# Reading a nanobody interface on an archaeal ArsR regulator

The target is an archaeal ArsR family transcriptional regulator, possibly just one domain of it: MSGGEILSTLLASEVRGDLLILFHKNPGLIDTVDGIARRIGRTTITVISDLRELLQLGLLKQKRIGASEVVFLDRARDREILESVANHLKTVQIGVAK

The starting binder is a nanobody of 118 residues: QVQLQESGGGLVQAGGSLRLSCAGSGRTLNPYSIAWFRQAPGKEREFVSSIGPADDSTVYRDSVKGRFTIARDNAANAVYLQMNSLKPEDTAVYYCAAFDVPRIERYWGQGTQVTVSS

Co-folded model of the target and the binder:
Amino acid sequence: MSGGEILSTLLASEVRGDLLILFHKNPGLIDTVDGIARRIGRTTITVISDLRELLQLGLLKQKRIGASEVVFLDRARDREILESVANHLKTVQIGVAK
Amino acid sequence: QVQLQESGGGLVQAGGSLRLSCAGSGRTLNPYSIAWFRQAPGKEREFVSSIGPADDSTVYRDSVKGRFTIARDNAANAVYLQMNSLKPEDTAVYYCAAFDVPRIERYWGQGTQVTVSS
């Protein structure tokens, strides 16, 4: 998946943007889907699909702690994704402008 | 910090067209992915369309594909949403947003009302 495709995917939903901002501002956050929804002022049902997209990208990870499933940021993968987007933007700027 | 101002909304009959503008100031829009969202009364804000920074990759909500076209004009520092074949269900306040994904920063415009009468 190219940096441009990653960028477009991340911005296709307001909720997905909210999740990105939450986890980037709180990189040590570990919480359930319900807890994450509450932190951004939304219901669980409204965040499930966007969380799934971020899990598919590998930016977020799941693990089971007891009976609960929690979600957290994979810092290394997040860095890789952000670097891929940044490199895409540099390449496009060179190819389009001056 | 980038600032966004939408314009071009209004009242239009079903089947008509409008062109919305998202004008950037304070910074160029080049590095941002720009998206249009819309919010009908009592509903959550929903994605409409987005355009990537310079490769012009575009995404559309399924219900607007073939009717809406998003385009970037770097010389005008603006992004446009051409809305054709408008339907009453397109009635909403339309917002543009700029998202700097590498920095994880998002900026919203103030919104422009689109009303489609039957």

The site is mostly helical. It includes a hydrophobic surface formed by target L7, L11, L20, I21, L82, V85 and L89, along with acidic E14 and D18 and polar H24 and H88. Residues are numbered sequentially along each chain, without an antibody numbering scheme.

Every structure and binding outcome here is computed, and none is measured. Each variant is made from and compared with the best design so far, called the reference. All swaps are in the binder.

## S33I, P102D and R106H

S33 in CDR1 touches target L11. In CDR3, P102 meets target V85 and L89, while R106 forms a salt bridge with target D18, hydrogen-bonds to the E14 backbone and lies along G17 and I21. What happens when all three change?

Prediction: Computed binding goes down sharply, with no reliable pose. A charge facing hydrophobic residues and a lost salt bridge are plausible causes, but the swaps cannot be separated.

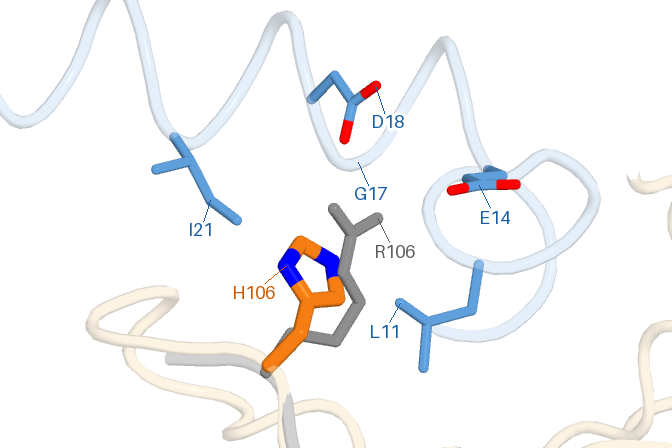
R106H overlaid on the earlier pose near target E14 and D18, with the old side chain gray, the new one orange and target residues blue. The close-ups each come from a single predicted structure, whose polar contacts are dashed; only those that persist from model to model count as bonds in the text.

## S57Y and P102L

S57 in CDR2 hydrogen-bonds to target S8, and P102 rests on target V85 and L89. How do larger side chains fare?

Prediction: Predicted binding is stronger, and this variant becomes the reference. Y57 hydrogen-bonds to target S2 and touches G4 and E5, while L102 meets target A86 and L89. Leucine plausibly suits this hydrophobic helix face, though either swap could be responsible.

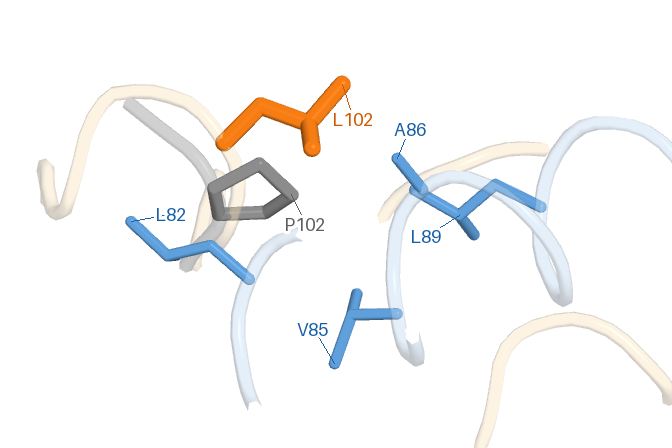
P102L beside target L82, V85, A86 and L89.

## A54I

A54 in CDR2 contacts target V92. What does a bigger hydrophobic residue do here?

Prediction: Computed binding is about the same, so the reference stays. I54 adds target Q93, but binder Y57 loses target S2 and E5, perhaps offsetting any gain.

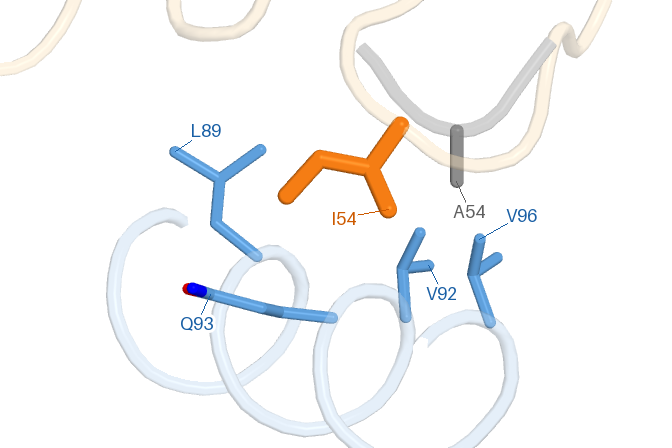
A54I near target V92 and Q93, with the old binder overlaid on the new pose.

## P53L

P53 in CDR2 leans on target L89. Does leucine change the result?

Prediction: Predicted binding hardly moves, and the swap is not kept. L53 reaches target H88 and V92 as well as L89, so broader contact alone does not seem to be enough.

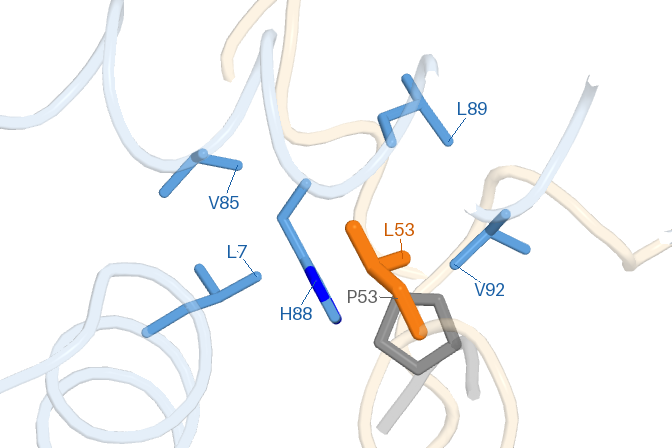
P53L beside target H88, L89 and V92.

## I104S

I104 in CDR3 lies against target L20, I21 and H24. What follows from making it small and polar?

Prediction: The swap is predicted to strengthen binding and joins the reference. S104 hydrogen-bonds to target H24. Binder F99, V101 and L102 gain target G17, L20 and L82 respectively, although V101 loses V85 and a framework salt bridge to target R42 disappears. A small hydroxyl side chain may satisfy the histidine while letting the loop settle.

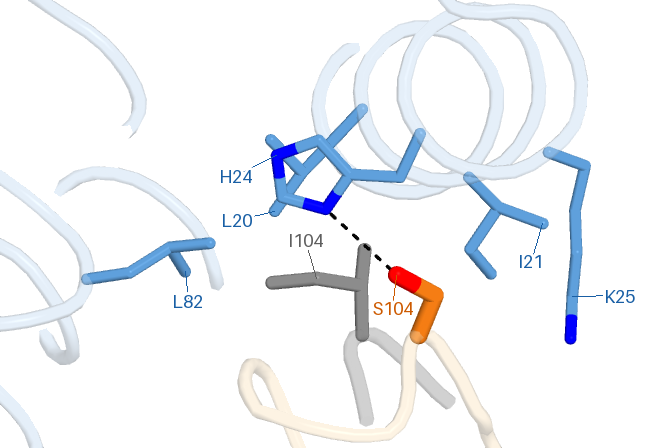
I104S beside target L20, I21 and H24.

## R103K, S104Y and R106K

In CDR3, R103 grazes target K25, S104 bonds to target H24, and R106 pairs with target D18. What do two lysines and a tyrosine do?

Prediction: Predicted binding is far weaker, and no dependable pose emerges. Lysine keeps the charge but lacks arginine's broad hydrogen-bonding group, and tyrosine may crowd target H24. Neither explanation is tested alone.

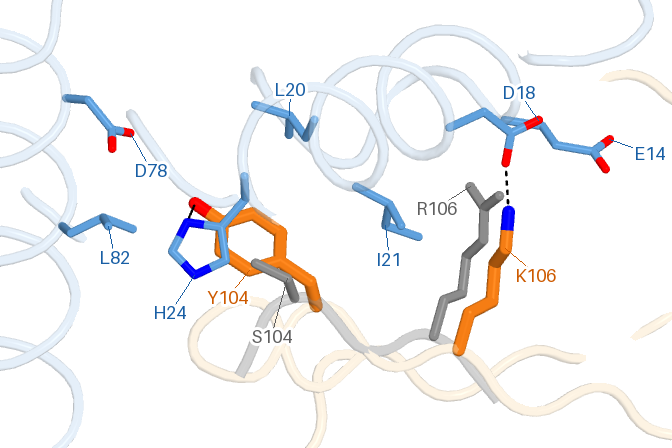
S104Y and R106K with target E14, D18, I21 and H24.

## Y57S

Y57 hydrogen-bonds to target S2 and touches G4 and E5. What happens when serine returns?

Prediction: Computed binding is essentially unchanged, and Y57 stays in the reference. S57 only brushes target S8. The tyrosine's contacts appear dispensable, which suggests that P102L supplied the earlier gain.

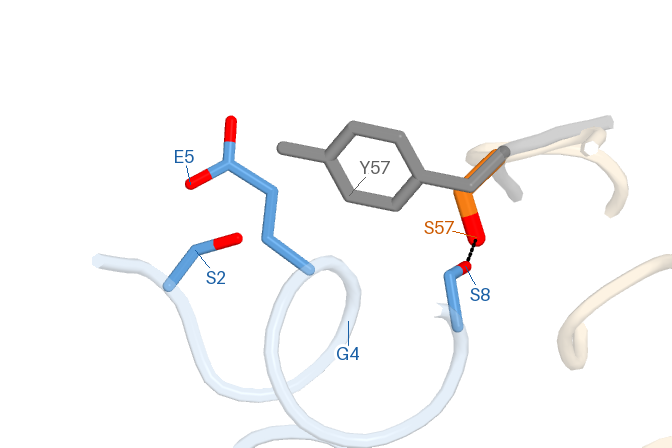
Y57S near target S2, G4, E5 and S8.

## G52L

G52 in CDR2 makes no lasting contact with the target. What does adding a side chain do?

Prediction: Computed binding goes up, and L52 is carried forward. It contacts target G4 and L7, probably filling empty space against the helix. Elsewhere, binder E44 regains its salt bridge with target R42, binder R45 touches target E14, and binder Y57 trades target S2 for S8.

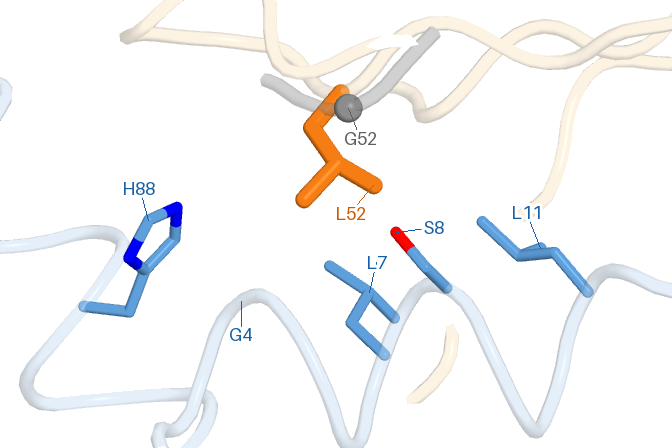
G52L beside target G4, L7 and L11.

## S33I and S104I

S33 touches target L11, and S104 bonds to target H24. How does isoleucine fare at both positions?

Prediction: The pair is predicted to weaken binding greatly and is dropped. I33 reaches target L7 and L11, while I104 meets target L20, I21 and H24 without the hydrogen bond. Reversing the helpful I104S probably costs something. I33 may also crowd the site, since neighboring binder F47 loses target L11.

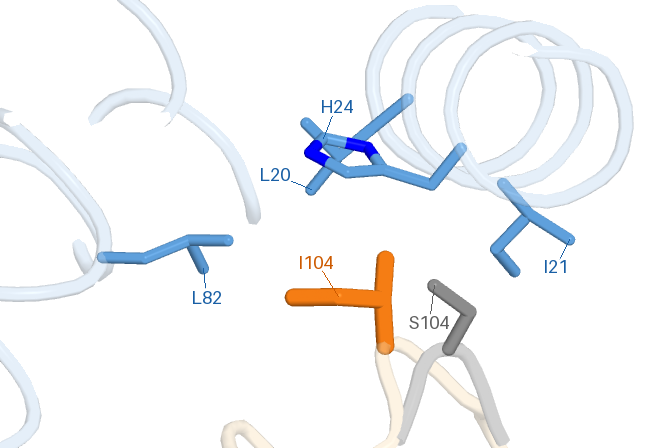
S104I beside target L20, I21 and H24.

## P31N, Y57K and S104T

P31 in CDR1 only skims target I94, Y57 rests on target S8, and S104 bonds to target H24. What is their combined effect?

Prediction: Predicted binding is stronger, and all three swaps enter the reference. N31 and K57 make only faint contact, with target L89 and E5 respectively. T104 keeps the bond to target H24 and also touches I21 and K25. Binder S50 gains target L11, while binder P53 gains target L7 and a backbone hydrogen bond to H88. Threonine's hydroxyl plus methyl is an appealing explanation, but no swap is isolated.

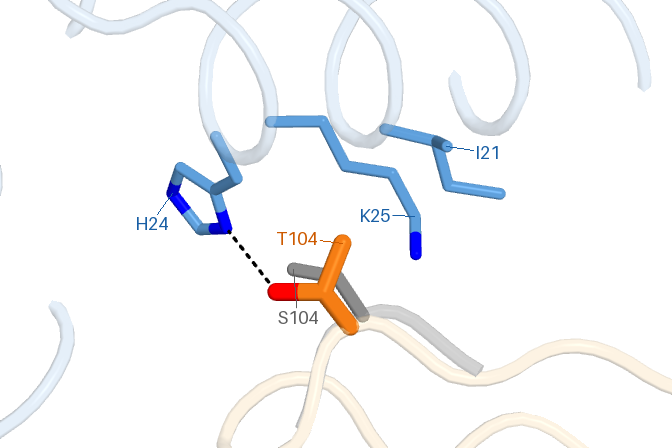
S104T beside target I21, H24 and K25.

## S50T, D55F and T104N

In CDR2, S50 contacts target L11 and D55 contacts target H88. T104 bonds to target H24 and touches I21 and K25. How does this trio fare?

Prediction: Computed binding goes down steeply. T50 scarcely reaches target L11, and F55 has no stable contact. N104 still touches target I21 and H24 but bonds to the I21 backbone instead. Binder P53 also loses its bond to target H88. Losses at both histidines may contribute.

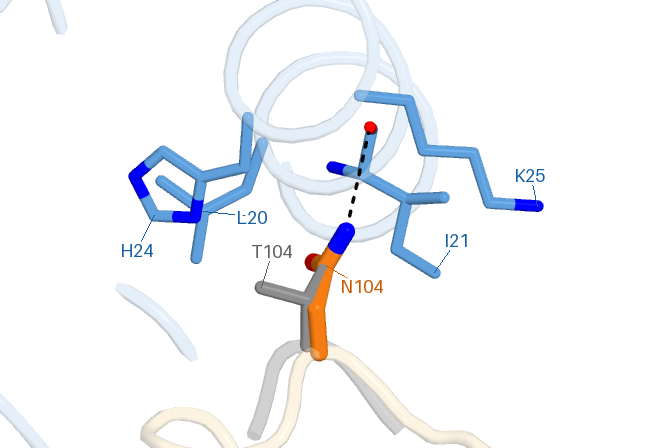
T104N beside target I21, H24 and K25.

## S33L and R106M

S33 sits against target L11, and R106 engages target E14 and D18. What do two hydrophobic replacements do?

Prediction: Predicted binding is much weaker, with no trustworthy pose. Methionine is long but cannot form a salt bridge, and leucine may be too large at 33. Either or both could matter.

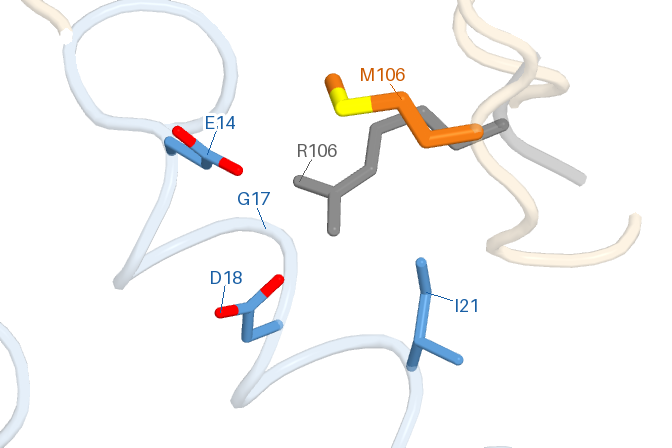
R106M overlaid on the earlier pose near target E14, G17, D18 and I21.

## L102F

L102 now lies across target L82, V85, A86 and L89. What does an aromatic ring change?

Prediction: The swap is predicted to weaken binding, so leucine stays. F102 touches the same residues, but binder P53 loses target L7 and its H88 bond, and binder V101 loses target L10 while gaining L82. The larger ring may nudge its neighbors out of place.

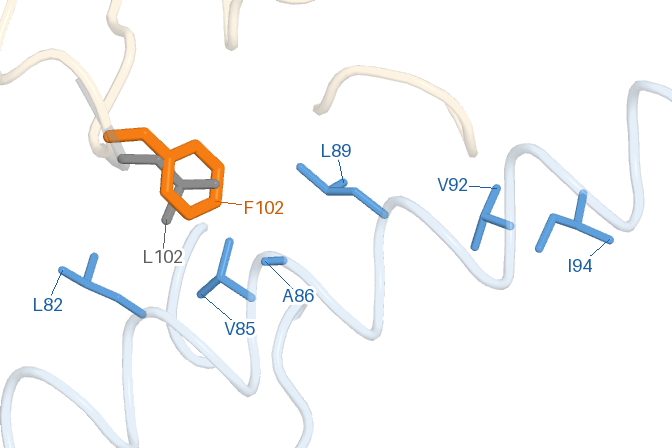
L102F against target L82, V85, A86 and L89.

## S33A, L52F and F99W

S33 touches target L11, L52 touches target G4 and L7, and F99 in CDR3 meets target L11, L20 and I21. What comes of one smaller side chain and two larger ones?

Prediction: Computed binding goes down. A33 keeps target L11, F52 adds target S8 and L11, and W99 trades target I21 for G17. Binder S50 loses target L11, and binder P53 loses target L7 and its H88 bond. Crowding around target L11 is a possible cause, though no single swap can be blamed.

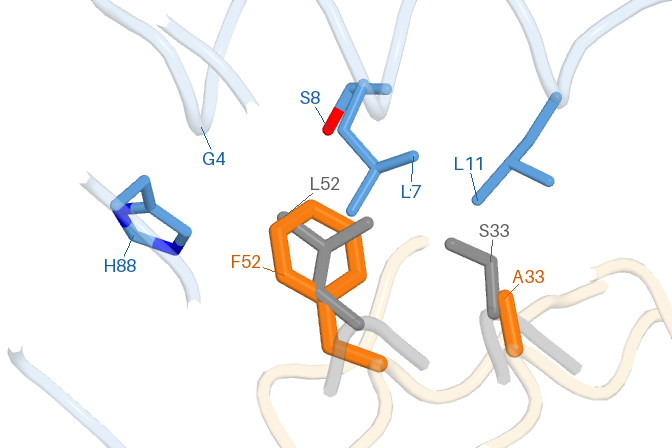
L52F and S33A near target G4, L7, S8 and L11.

## R103Y

R103 has no persistent target contact in the reference. What does tyrosine do here?

Prediction: Predicted binding is weaker, and the swap is left behind. The pose shifts, with Y103 meeting target L7, L11 and L20 and its backbone bonding to H24. Binder L52 and P53 both lose target L7, and the bond to target H88 goes. The ring seems to gain its place at CDR2's expense.

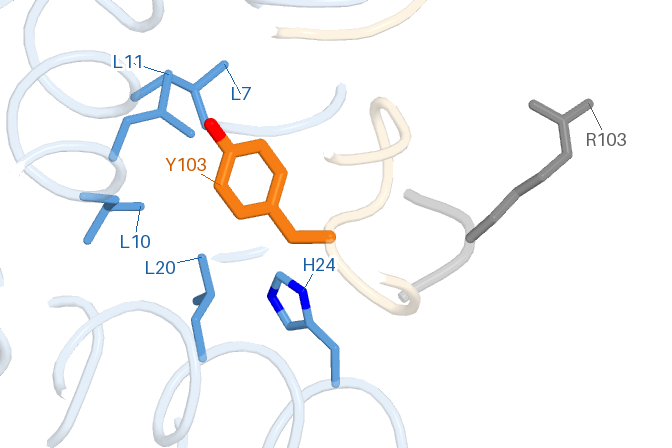
R103Y near target L7, L11, L20 and H24, with the old binder overlaid on the new pose.

## L52F, L102Y and R106K

L52 contacts target G4 and L7, L102 covers target L82, V85, A86 and L89, and R106 pairs with target D18. How do two rings and a lysine fare?

Prediction: These swaps are predicted to weaken binding severely, leaving the pose uncertain. Added bulk and the loss of arginine both echo earlier setbacks, but their shares are unknown.

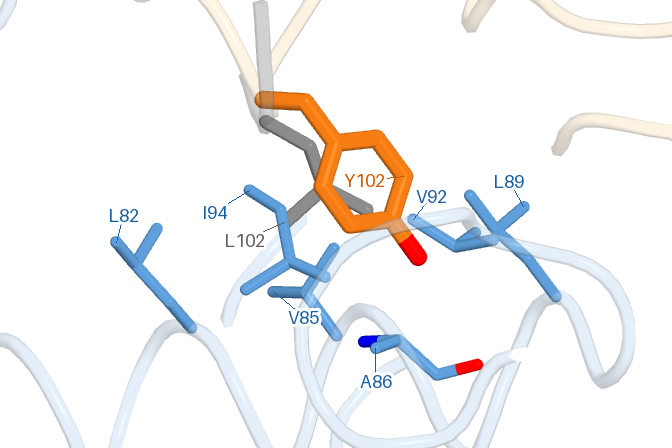
L102Y overlaid on the earlier pose near target L82, V85, A86 and L89.

## L52G

L52 rests on target G4 and L7. What happens when glycine returns in this background?

Prediction: Computed binding goes down, and L52 is retained. G52 makes no lasting contact, and binder P53's bond and D55's contact with target H88 both vanish. Leucine probably helps position CDR2 as well as filling space.

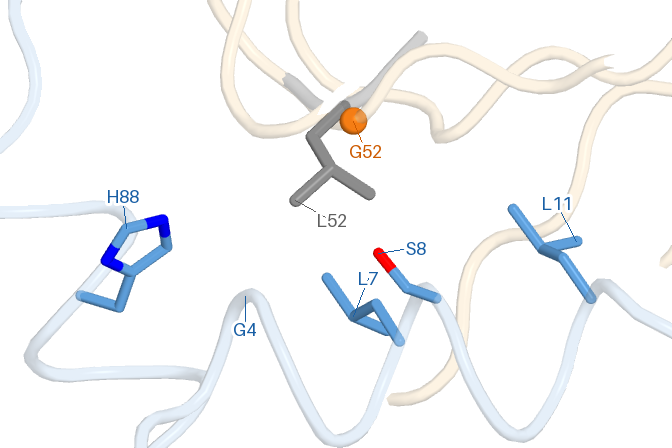
L52G near target G4, L7 and H88.

## D55Y, V101F and R106Y

D55 touches target H88, V101 in CDR3 nestles among target L7, L10 and L20, and R106 engages target E14 and D18. What do three aromatic residues do?

Prediction: Predicted binding is far weaker, no convincing pose appears, and the reference stands. Phenylalanine may overfill valine's space, and tyrosine cannot replace a salt bridge, but the cause is unresolved.

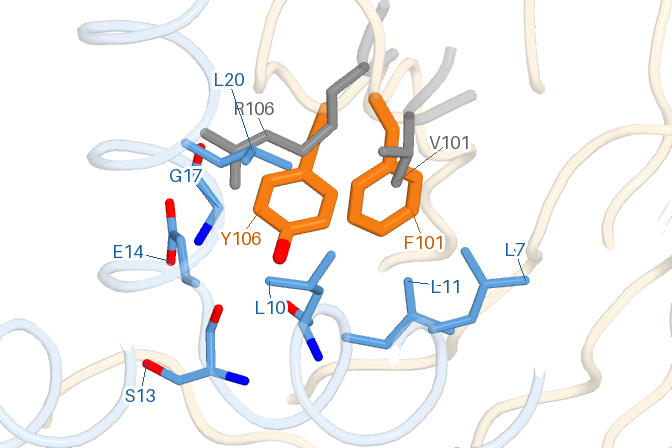
V101F and R106Y overlaid on the earlier pose near target L7, L10, E14 and L20.

## The resulting design

The best design overall carries P31N, G52L, S57K, P102L and I104T. Its predicted binding is far stronger than the starting binder's, and its interface is modelled with confidence.

Its sequence is: QVQLQESGGGLVQAGGSLRLSCAGSGRTLNNYSIAWFRQAPGKEREFVSSILPADDKTVYRDSVKGRFTIARDNAANAVYLQMNSLKPEDTAVYYCAAFDVLRTERYWGQGTQVTVSS

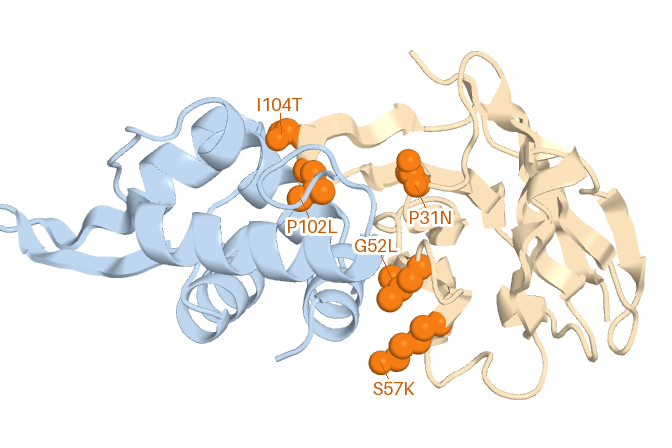
The whole final complex, with the target pale blue, the binder pale orange and side chains that differ from the start as orange spheres.

## What this target wants from a binder

The predictions favor closely fitted hydrophobic side chains on the target's helices. Binder L52 covers target G4 and L7, and binder L102 spans target L82, V85, A86 and L89. Between them, binder F99 and V101 meet the surface around target L10, L11 and L20. Binder framework residues F37, R45, F47 and W108 add contacts from target L11 to E14.

Polar contacts complete the interface. Position 104 does best with serine or threonine bonding to target H24. Binder R106 pairs with target D18 and the E14 backbone, and every variant replacing it lacks a reliable pose, although it is never changed alone. The same caveat applies to keeping serine at 33. The backbone bond from binder P53 to target H88 is also missing in several variants with weaker predicted binding.

The predictions disfavor aromatic bulk at 102 and 103, glycine at 52 and isoleucine at 104, while the single swaps at 53, 54 and 57 make little difference. A swap that adds contacts can still lower predicted binding, so check what its neighbors lose.